Scientist: The target is an antitoxin from Gemmatimonadota, possibly a single domain of it: MSIFTTKQYDALERAVVDGKRISVLRSGKREVVVVPRRLRLTGGREIIEATHPTTGDRLDIYIDEIERFEVVE

The starting binder is a nanobody: EVQLLESGGGEVQPGGSLRLSCAASGFTFSSYAMSWYRQAPGKQREWVSTIYDDGSTDYAESVKGRFTISRDNAKNTLYLQMSSLRAEDTAVYYCAKGRSGIGFAHRERFNQYWGQGTLVTVKP

Structure prediction before any mutation:
Amino acid sequence: MSIFTTKQYDALERAVVDGKRISVLRSGKREVVVVPRRLRLTGGREIIEATHPTTGDRLDIYIDEIERFEVVE
Amino acid sequence: EVQLLESGGGEVQPGGSLRLSCAASGFTFSSYAMSWYRQAPGKQREWVSTIYDDGSTDYAESVKGRFTISRDNAKNTLYLQMSSLRAEDTAVYYCAKGRSGIGFAHRERFNQYWGQGTLVTVKP
């Protein structure tokens, strides 16, 4: 079940388009700041393809594992 | 003004192939994700495939390995090469323009404009 509201999906899409960073909290993990690059569907699950802001390394974040996110200017 | 015009539909035998085209105008084609959706009679419209502004692609599981989405940015045209067609592929196929180059185009609400559709019929 999606835990995101329509407003949250719109904010996420806008962050991707504008190249903004997001802070993401997933259950049982430390909060991370990433640059979201693409939002897509893989294997029936929605993912954020992101990169680390410092290293550029790819990190895939499953939306169904996110407890909350915030756009970071 | 945005226009999307699909073509290439028709009747085909099971196992056959078709290539759909979608001629686009009224926007900077190369800047947007473009998708194919389909709607069988009596069913909800379902996502088939998306191609993003950088050329990367995603497919619904039911068509993976059989359909290939592509785009020609110089001709402002989106394509869907369909092969190994089955009866369940019978539907009206729609071209859709995303709200951005990289957003959630597989979710119907994130598409701004739609074509009129082209009918694909896979006959026994």

How does it sit?

Colleague: All structures and binding outcomes here are computed predictions, not measurements. Numbering runs sequentially along each chain, without an antibody scheme. The binder's CDR2 loop faces target R38 and R40, and its framework W47 rests on target L41. Its CDR3 loop covers target Y9, V16 and L39, and pairs arginines with target D10, E13 and E46.

Scientist: The first round makes two binder changes, G103K and R107F. G103 grazes target E13 and L39, while R107 hydrogen-bonds to target Y9 and forms a salt bridge with E46. Would binding get stronger?

Colleague: No, it is predicted to weaken, so the start remains the current lead. No reliable pose emerges, leaving no contacts to explain why.

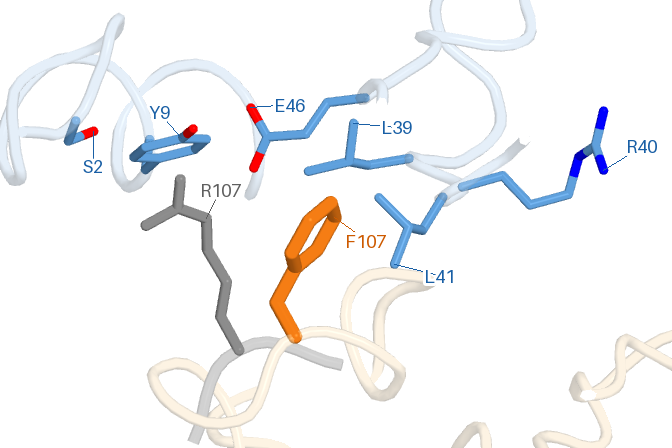
R107F near target Y9 and E46, with the old side chain gray, the new one orange and target residues blue. The close-ups each come from a single predicted structure, whose polar contacts are dashed; only those that persist from model to model count as bonds in the text.

Scientist: Next come D53W and S56D. D53 has no stable contact, and S56 hydrogen-bonds to target R38. Is this an upgrade?

Colleague: Yes, a predicted upgrade, and both changes carry forward. D56 forms salt bridges with target R38 and R40, while W53 finds no steady partner. CDR3 also adjusts, gaining contacts with target E13, V17 and L39 but losing I63. An acid plausibly suits those arginines, though neither change is tested alone.

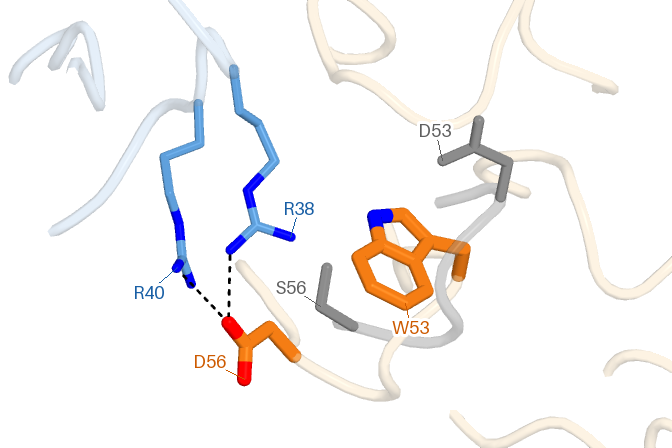
S56D and D53W with target R38 and R40.

Scientist: Now Y52Q, S100P and F104L. Y52 lies against target R38 and R40, S100 has no steady contact, and F104 touches target L12, E13 and L39. Is binding preserved?

Colleague: Preserved and improved in the prediction, making this the current lead. Q52 touches target R40 and hydrogen-bonds to the L41 backbone, P100 brushes target V17, and L104 nestles against target L39, R40 and E46. The pose shifts: binder W53 now lies on both target arginines, while binder D54 and D56 give up their bridges to R38, leaving them paired with R40. The new seating may be what helps, but no single change can take credit.

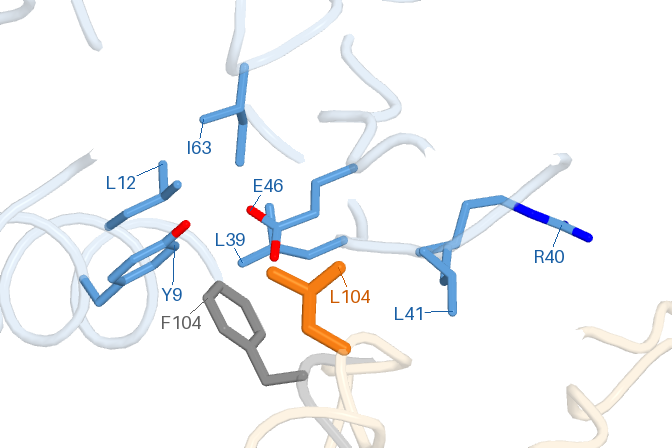
F104L among target L12, L39, R40 and E46.

Scientist: W53D replaces that tryptophan on the arginines, and R99K replaces a residue grazing target E13. Has binding improved over the current lead?

Colleague: No, predicted binding declines. D53 forms a salt bridge with target R38, and K99 with target E13. These may not repay the loss of tryptophan's broad face against the arginines, although the lysine could also be responsible.

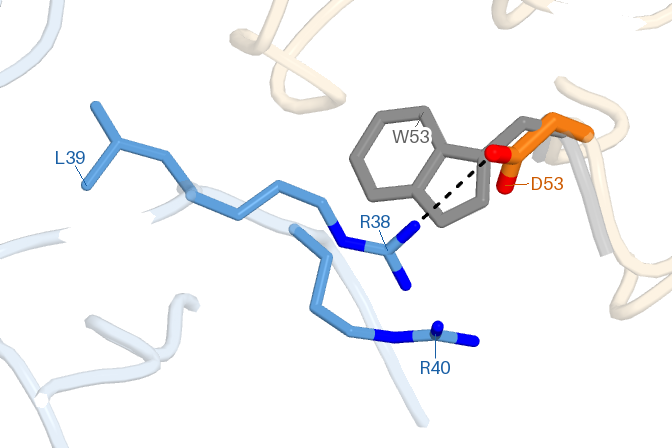
W53D beside target R38, L39 and R40.

Scientist: Suppose W53D comes with L104F, replacing the leucine against target L39, R40 and E46. Does that bind less or more avidly?

Colleague: Far less avidly, by prediction. D53 again pairs with target R38, and F104 adds target Y9 and I63 to the leucine's contacts. Lost tryptophan packing and an oversized ring could both contribute.

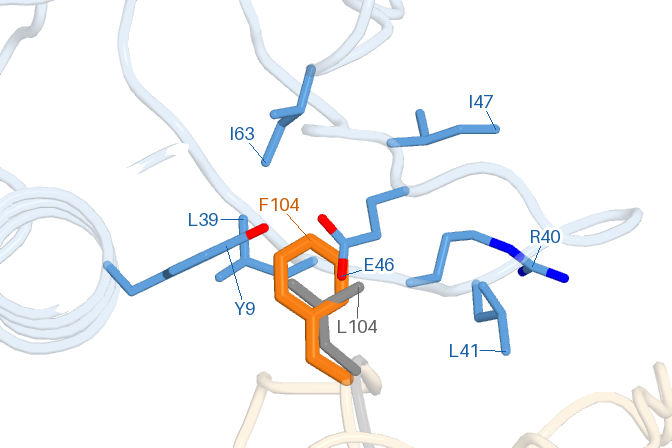
L104F among target Y9, L39, R40, E46 and I63.

Scientist: Q112D changes a CDR3 residue with no lasting target contact. Gain, loss or neutral?

Colleague: A predicted gain, and it joins the current lead. D112 has no lasting contact either, so the contacts don't explain this result.

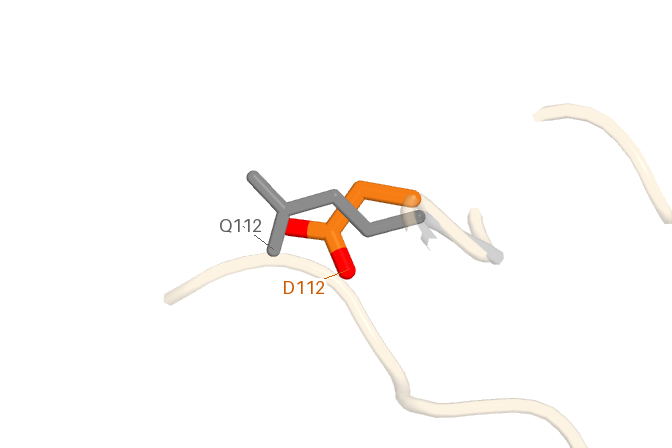
Q112D, with no target residue close enough to draw.

Scientist: In the current lead, R99 rests against target E13 and forms a salt bridge with it. Would R99Q strengthen binding?

Colleague: No, it is expected to weaken greatly. Q99 manages a hydrogen bond to target E13, and binder L104 loses a contact with target Y9. The positive charge probably matters, with a neutral amide a poor substitute.

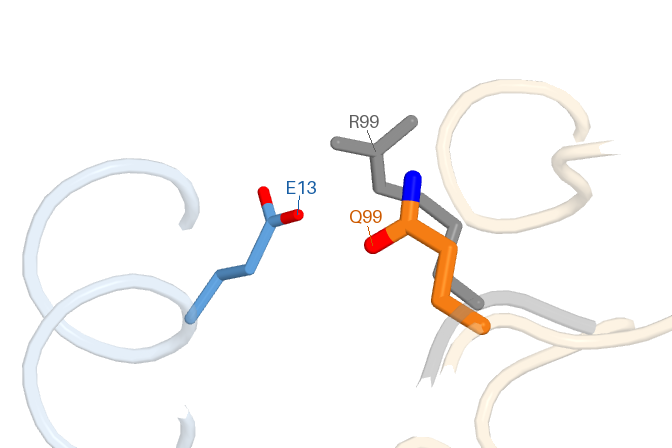
R99Q beside target E13.

Scientist: This round combines Q52Y, L104F and N111L. Q52 meets target R40 and the L41 backbone, L104 touches target Y9, L39, R40 and E46, and N111 has no steady partner. An upgrade?

Colleague: No, a large predicted downgrade. Y52 keeps the backbone hydrogen bond, F104 reaches target I63, and L111 stays unengaged. Binder W53 loses target R40. The larger rings may disturb the seating, but their effects aren't separated.

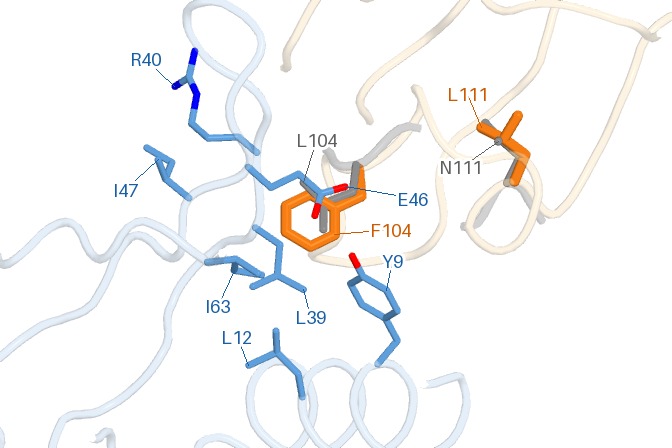
L104F and N111L, with target Y9, L39, R40, E46 and I63.

Scientist: What about L104M alone, at that same site by target Y9 and L39? Is binding preserved?

Colleague: No, modelled binding is reduced. M104 keeps the leucine's partners and adds target I63, while binder I102 loses target V16. Leucine's compact, branched shape seems to fit better than a longer reach.

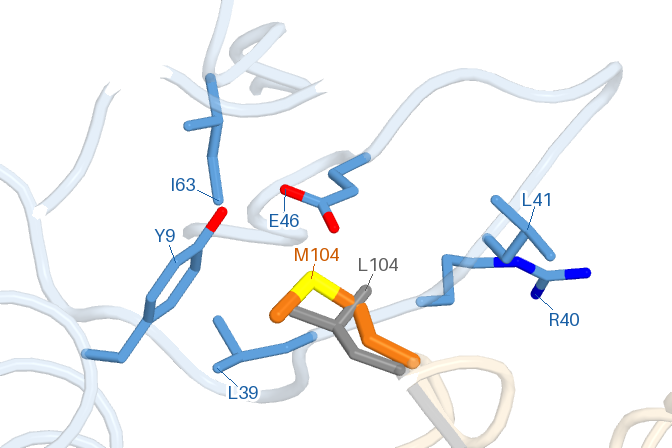
L104M among target Y9, L39, E46 and I63.

Scientist: Next are D54E, I102V and G103V. D54 pairs with target R40, I102 touches target E13, V16 and L39, and G103 bonds backbone to backbone with target L39. Does binding improve?

Colleague: No, predicted binding falls sharply, with no dependable pose. Valine might hinder the backbone pairing that glycine allows, but any of the three changes could be at fault.

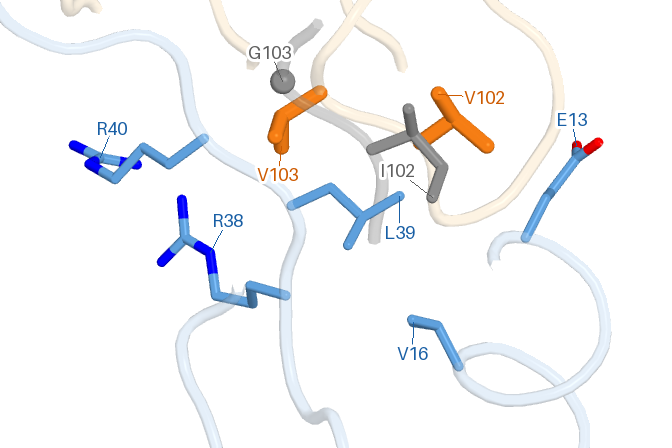
G103V and I102V near target E13, V16 and L39.

Scientist: R109 forms a salt bridge with target D10, and F110 leans on target Y9 and E13. With R109Y and F110Y, is binding less or more avid?

Colleague: Less avid, as computed. Y109 touches and hydrogen-bonds to target D10, while Y110 adds a hydrogen bond to the target's Y9 backbone. Losing the charge pair may outweigh those additions.

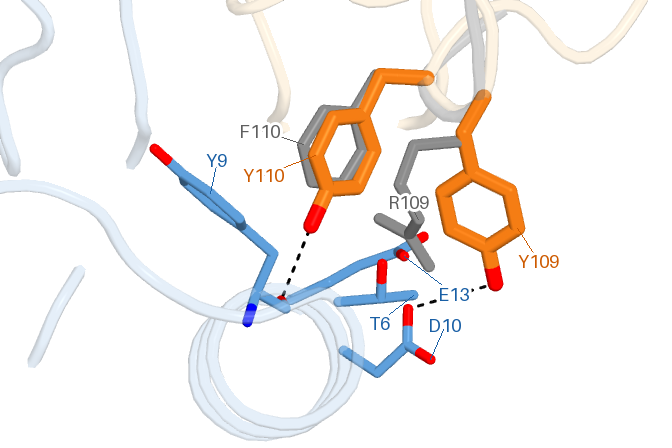
F110Y and R109Y with target Y9, D10 and E13.

Scientist: G101 shares a backbone hydrogen bond with target L39. How would you label G101K: gain, loss or neutral?

Colleague: A predicted gain, and the current lead takes it on. K101 keeps that bond and now rests on target V16. Lysine's hydrocarbon stem probably supplies packing that glycine cannot.

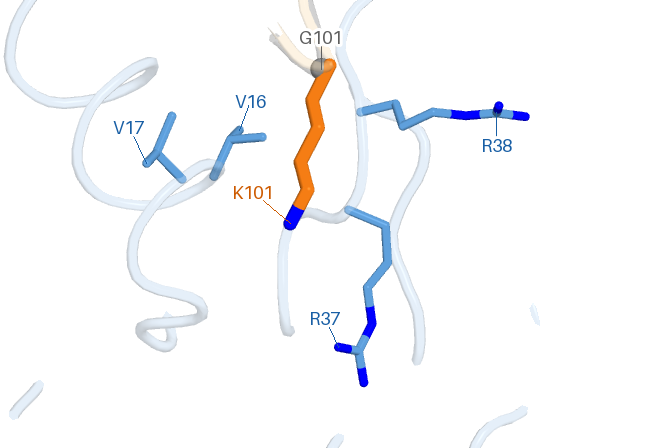
G101K near target V16, V17, R37 and R38.

Scientist: W53D, D56S and K101G restore starting residues. W53 covers target R38 and R40, D56 bonds with target R40 and T42, and K101 touches target V16. Would binding get stronger?

Colleague: No, it is predicted to be much weaker. D53 pairs with target R38, S56 only hydrogen-bonds to target R40, and G101 retains just its backbone bond. The previous round suggests that losing the lysine accounts for some of this.

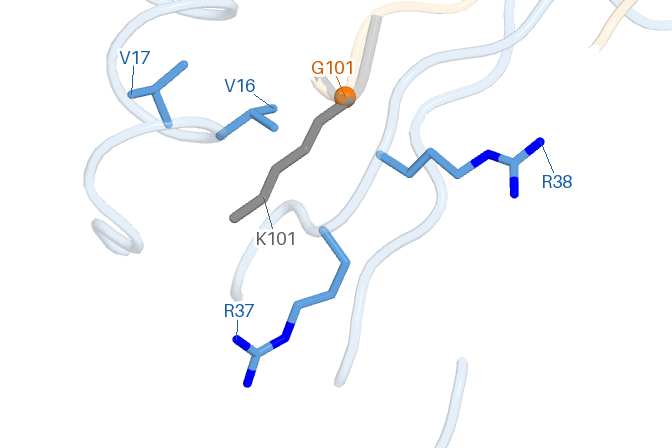
K101G near target V16, V17, R37 and R38.

Scientist: Take Q52Y, K101G and L104F together. Q52 meets target R40 and L41, K101 meets target V16 and L39, and L104 sits among target Y9, L39, R40 and E46. Is that an upgrade?

Colleague: No, a steep predicted downgrade. The pose is too uncertain to read contacts from, though the result agrees with earlier rounds containing these reversions.

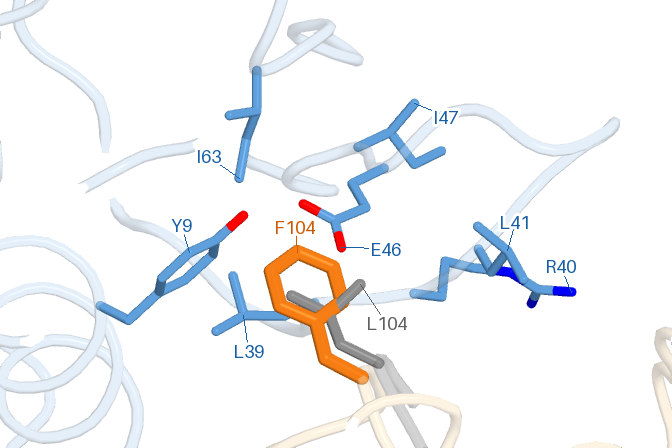
L104F with target Y9, L39, R40 and E46.

Scientist: R107 lies against target Y9, hydrogen-bonds to it, and forms a salt bridge with target E46. Does R107Q preserve binding?

Colleague: Yes, predicted binding is essentially preserved, and the current lead keeps R107. Q107 still touches target Y9 and hydrogen-bonds to both partners, so charge seems dispensable here.

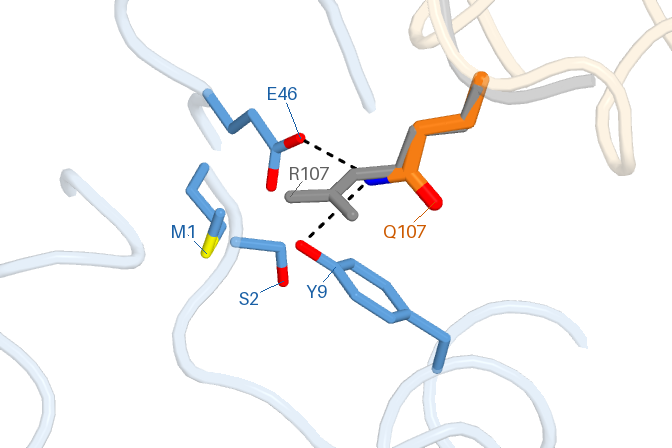
R107Q beside target Y9 and E46.

Scientist: D54F replaces an acid paired with target R40, and I102T replaces the isoleucine on target E13, V16 and L39. Is binding improved?

Colleague: No, computed binding declines greatly. F54 lies on target R40, which loses contacts with binder Q52, W53 and D56. T102 retains only target L39. Both a disrupted arginine site and reduced hydrophobic packing are plausible causes.

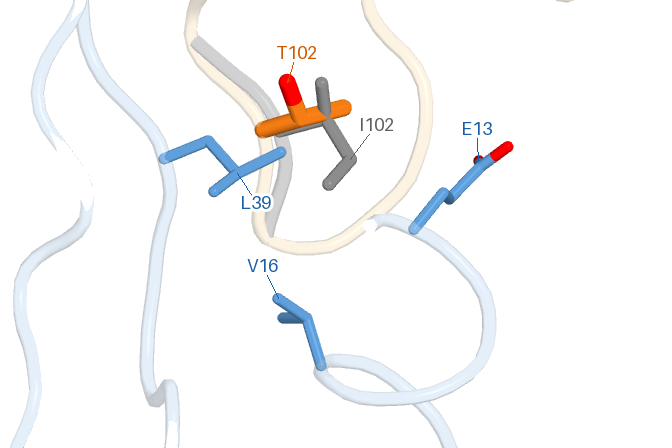
I102T near target E13, V16 and L39.

Scientist: Which design comes out best overall?

Colleague: The one carrying Y52Q, D53W, S56D, S100P, G101K, F104L and Q112D. It is predicted to bind far better than the start, with a confidently modelled interface: EVQLLESGGGEVQPGGSLRLSCAASGFTFSSYAMSWYRQAPGKQREWVSTIQWDGDTDYAESVKGRFTISRDNAKNTLYLQMSSLRAEDTAVYYCAKGRPKIGLAHRERFNDYWGQGTLVTVKP

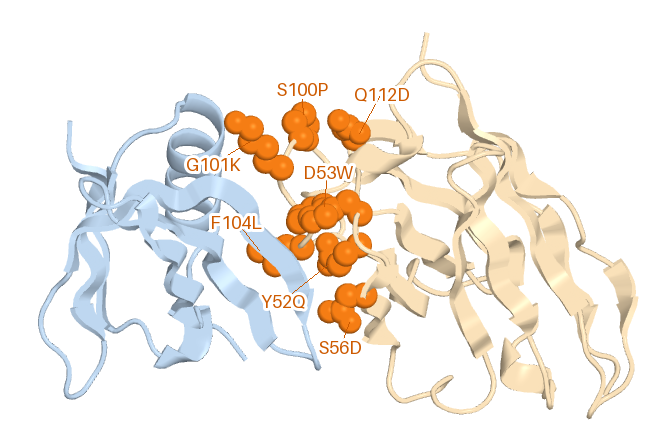
The final complex, with the target pale blue, the binder pale orange and side chains that differ from the start as orange spheres.

Scientist: What does this target want from a binder?

Colleague: The predictions favor surrounding target R40 with binder acids at 54 and 56, tryptophan at 53 and glutamine at 52, although these were only changed in combinations. In CDR3 they favor backbone pairing with target L39 through K101 and G103, a side chain at 101 that reaches target V16, and branched hydrophobic residues at 102 and 104. Facing the target's acidic helix, they favor arginine at 99 and, less certainly, at 109. Binder position 107 accepts arginine or glutamine, and aspartate helps at 112 for reasons unseen.

They argue against neutralizing binder R99 or putting methionine at 104. With less certainty, they also disfavor phenylalanine at 104, smaller residues at 102, side chains at 103, and giving up W53 or D54. Extra contacts alone do not ensure better predicted binding.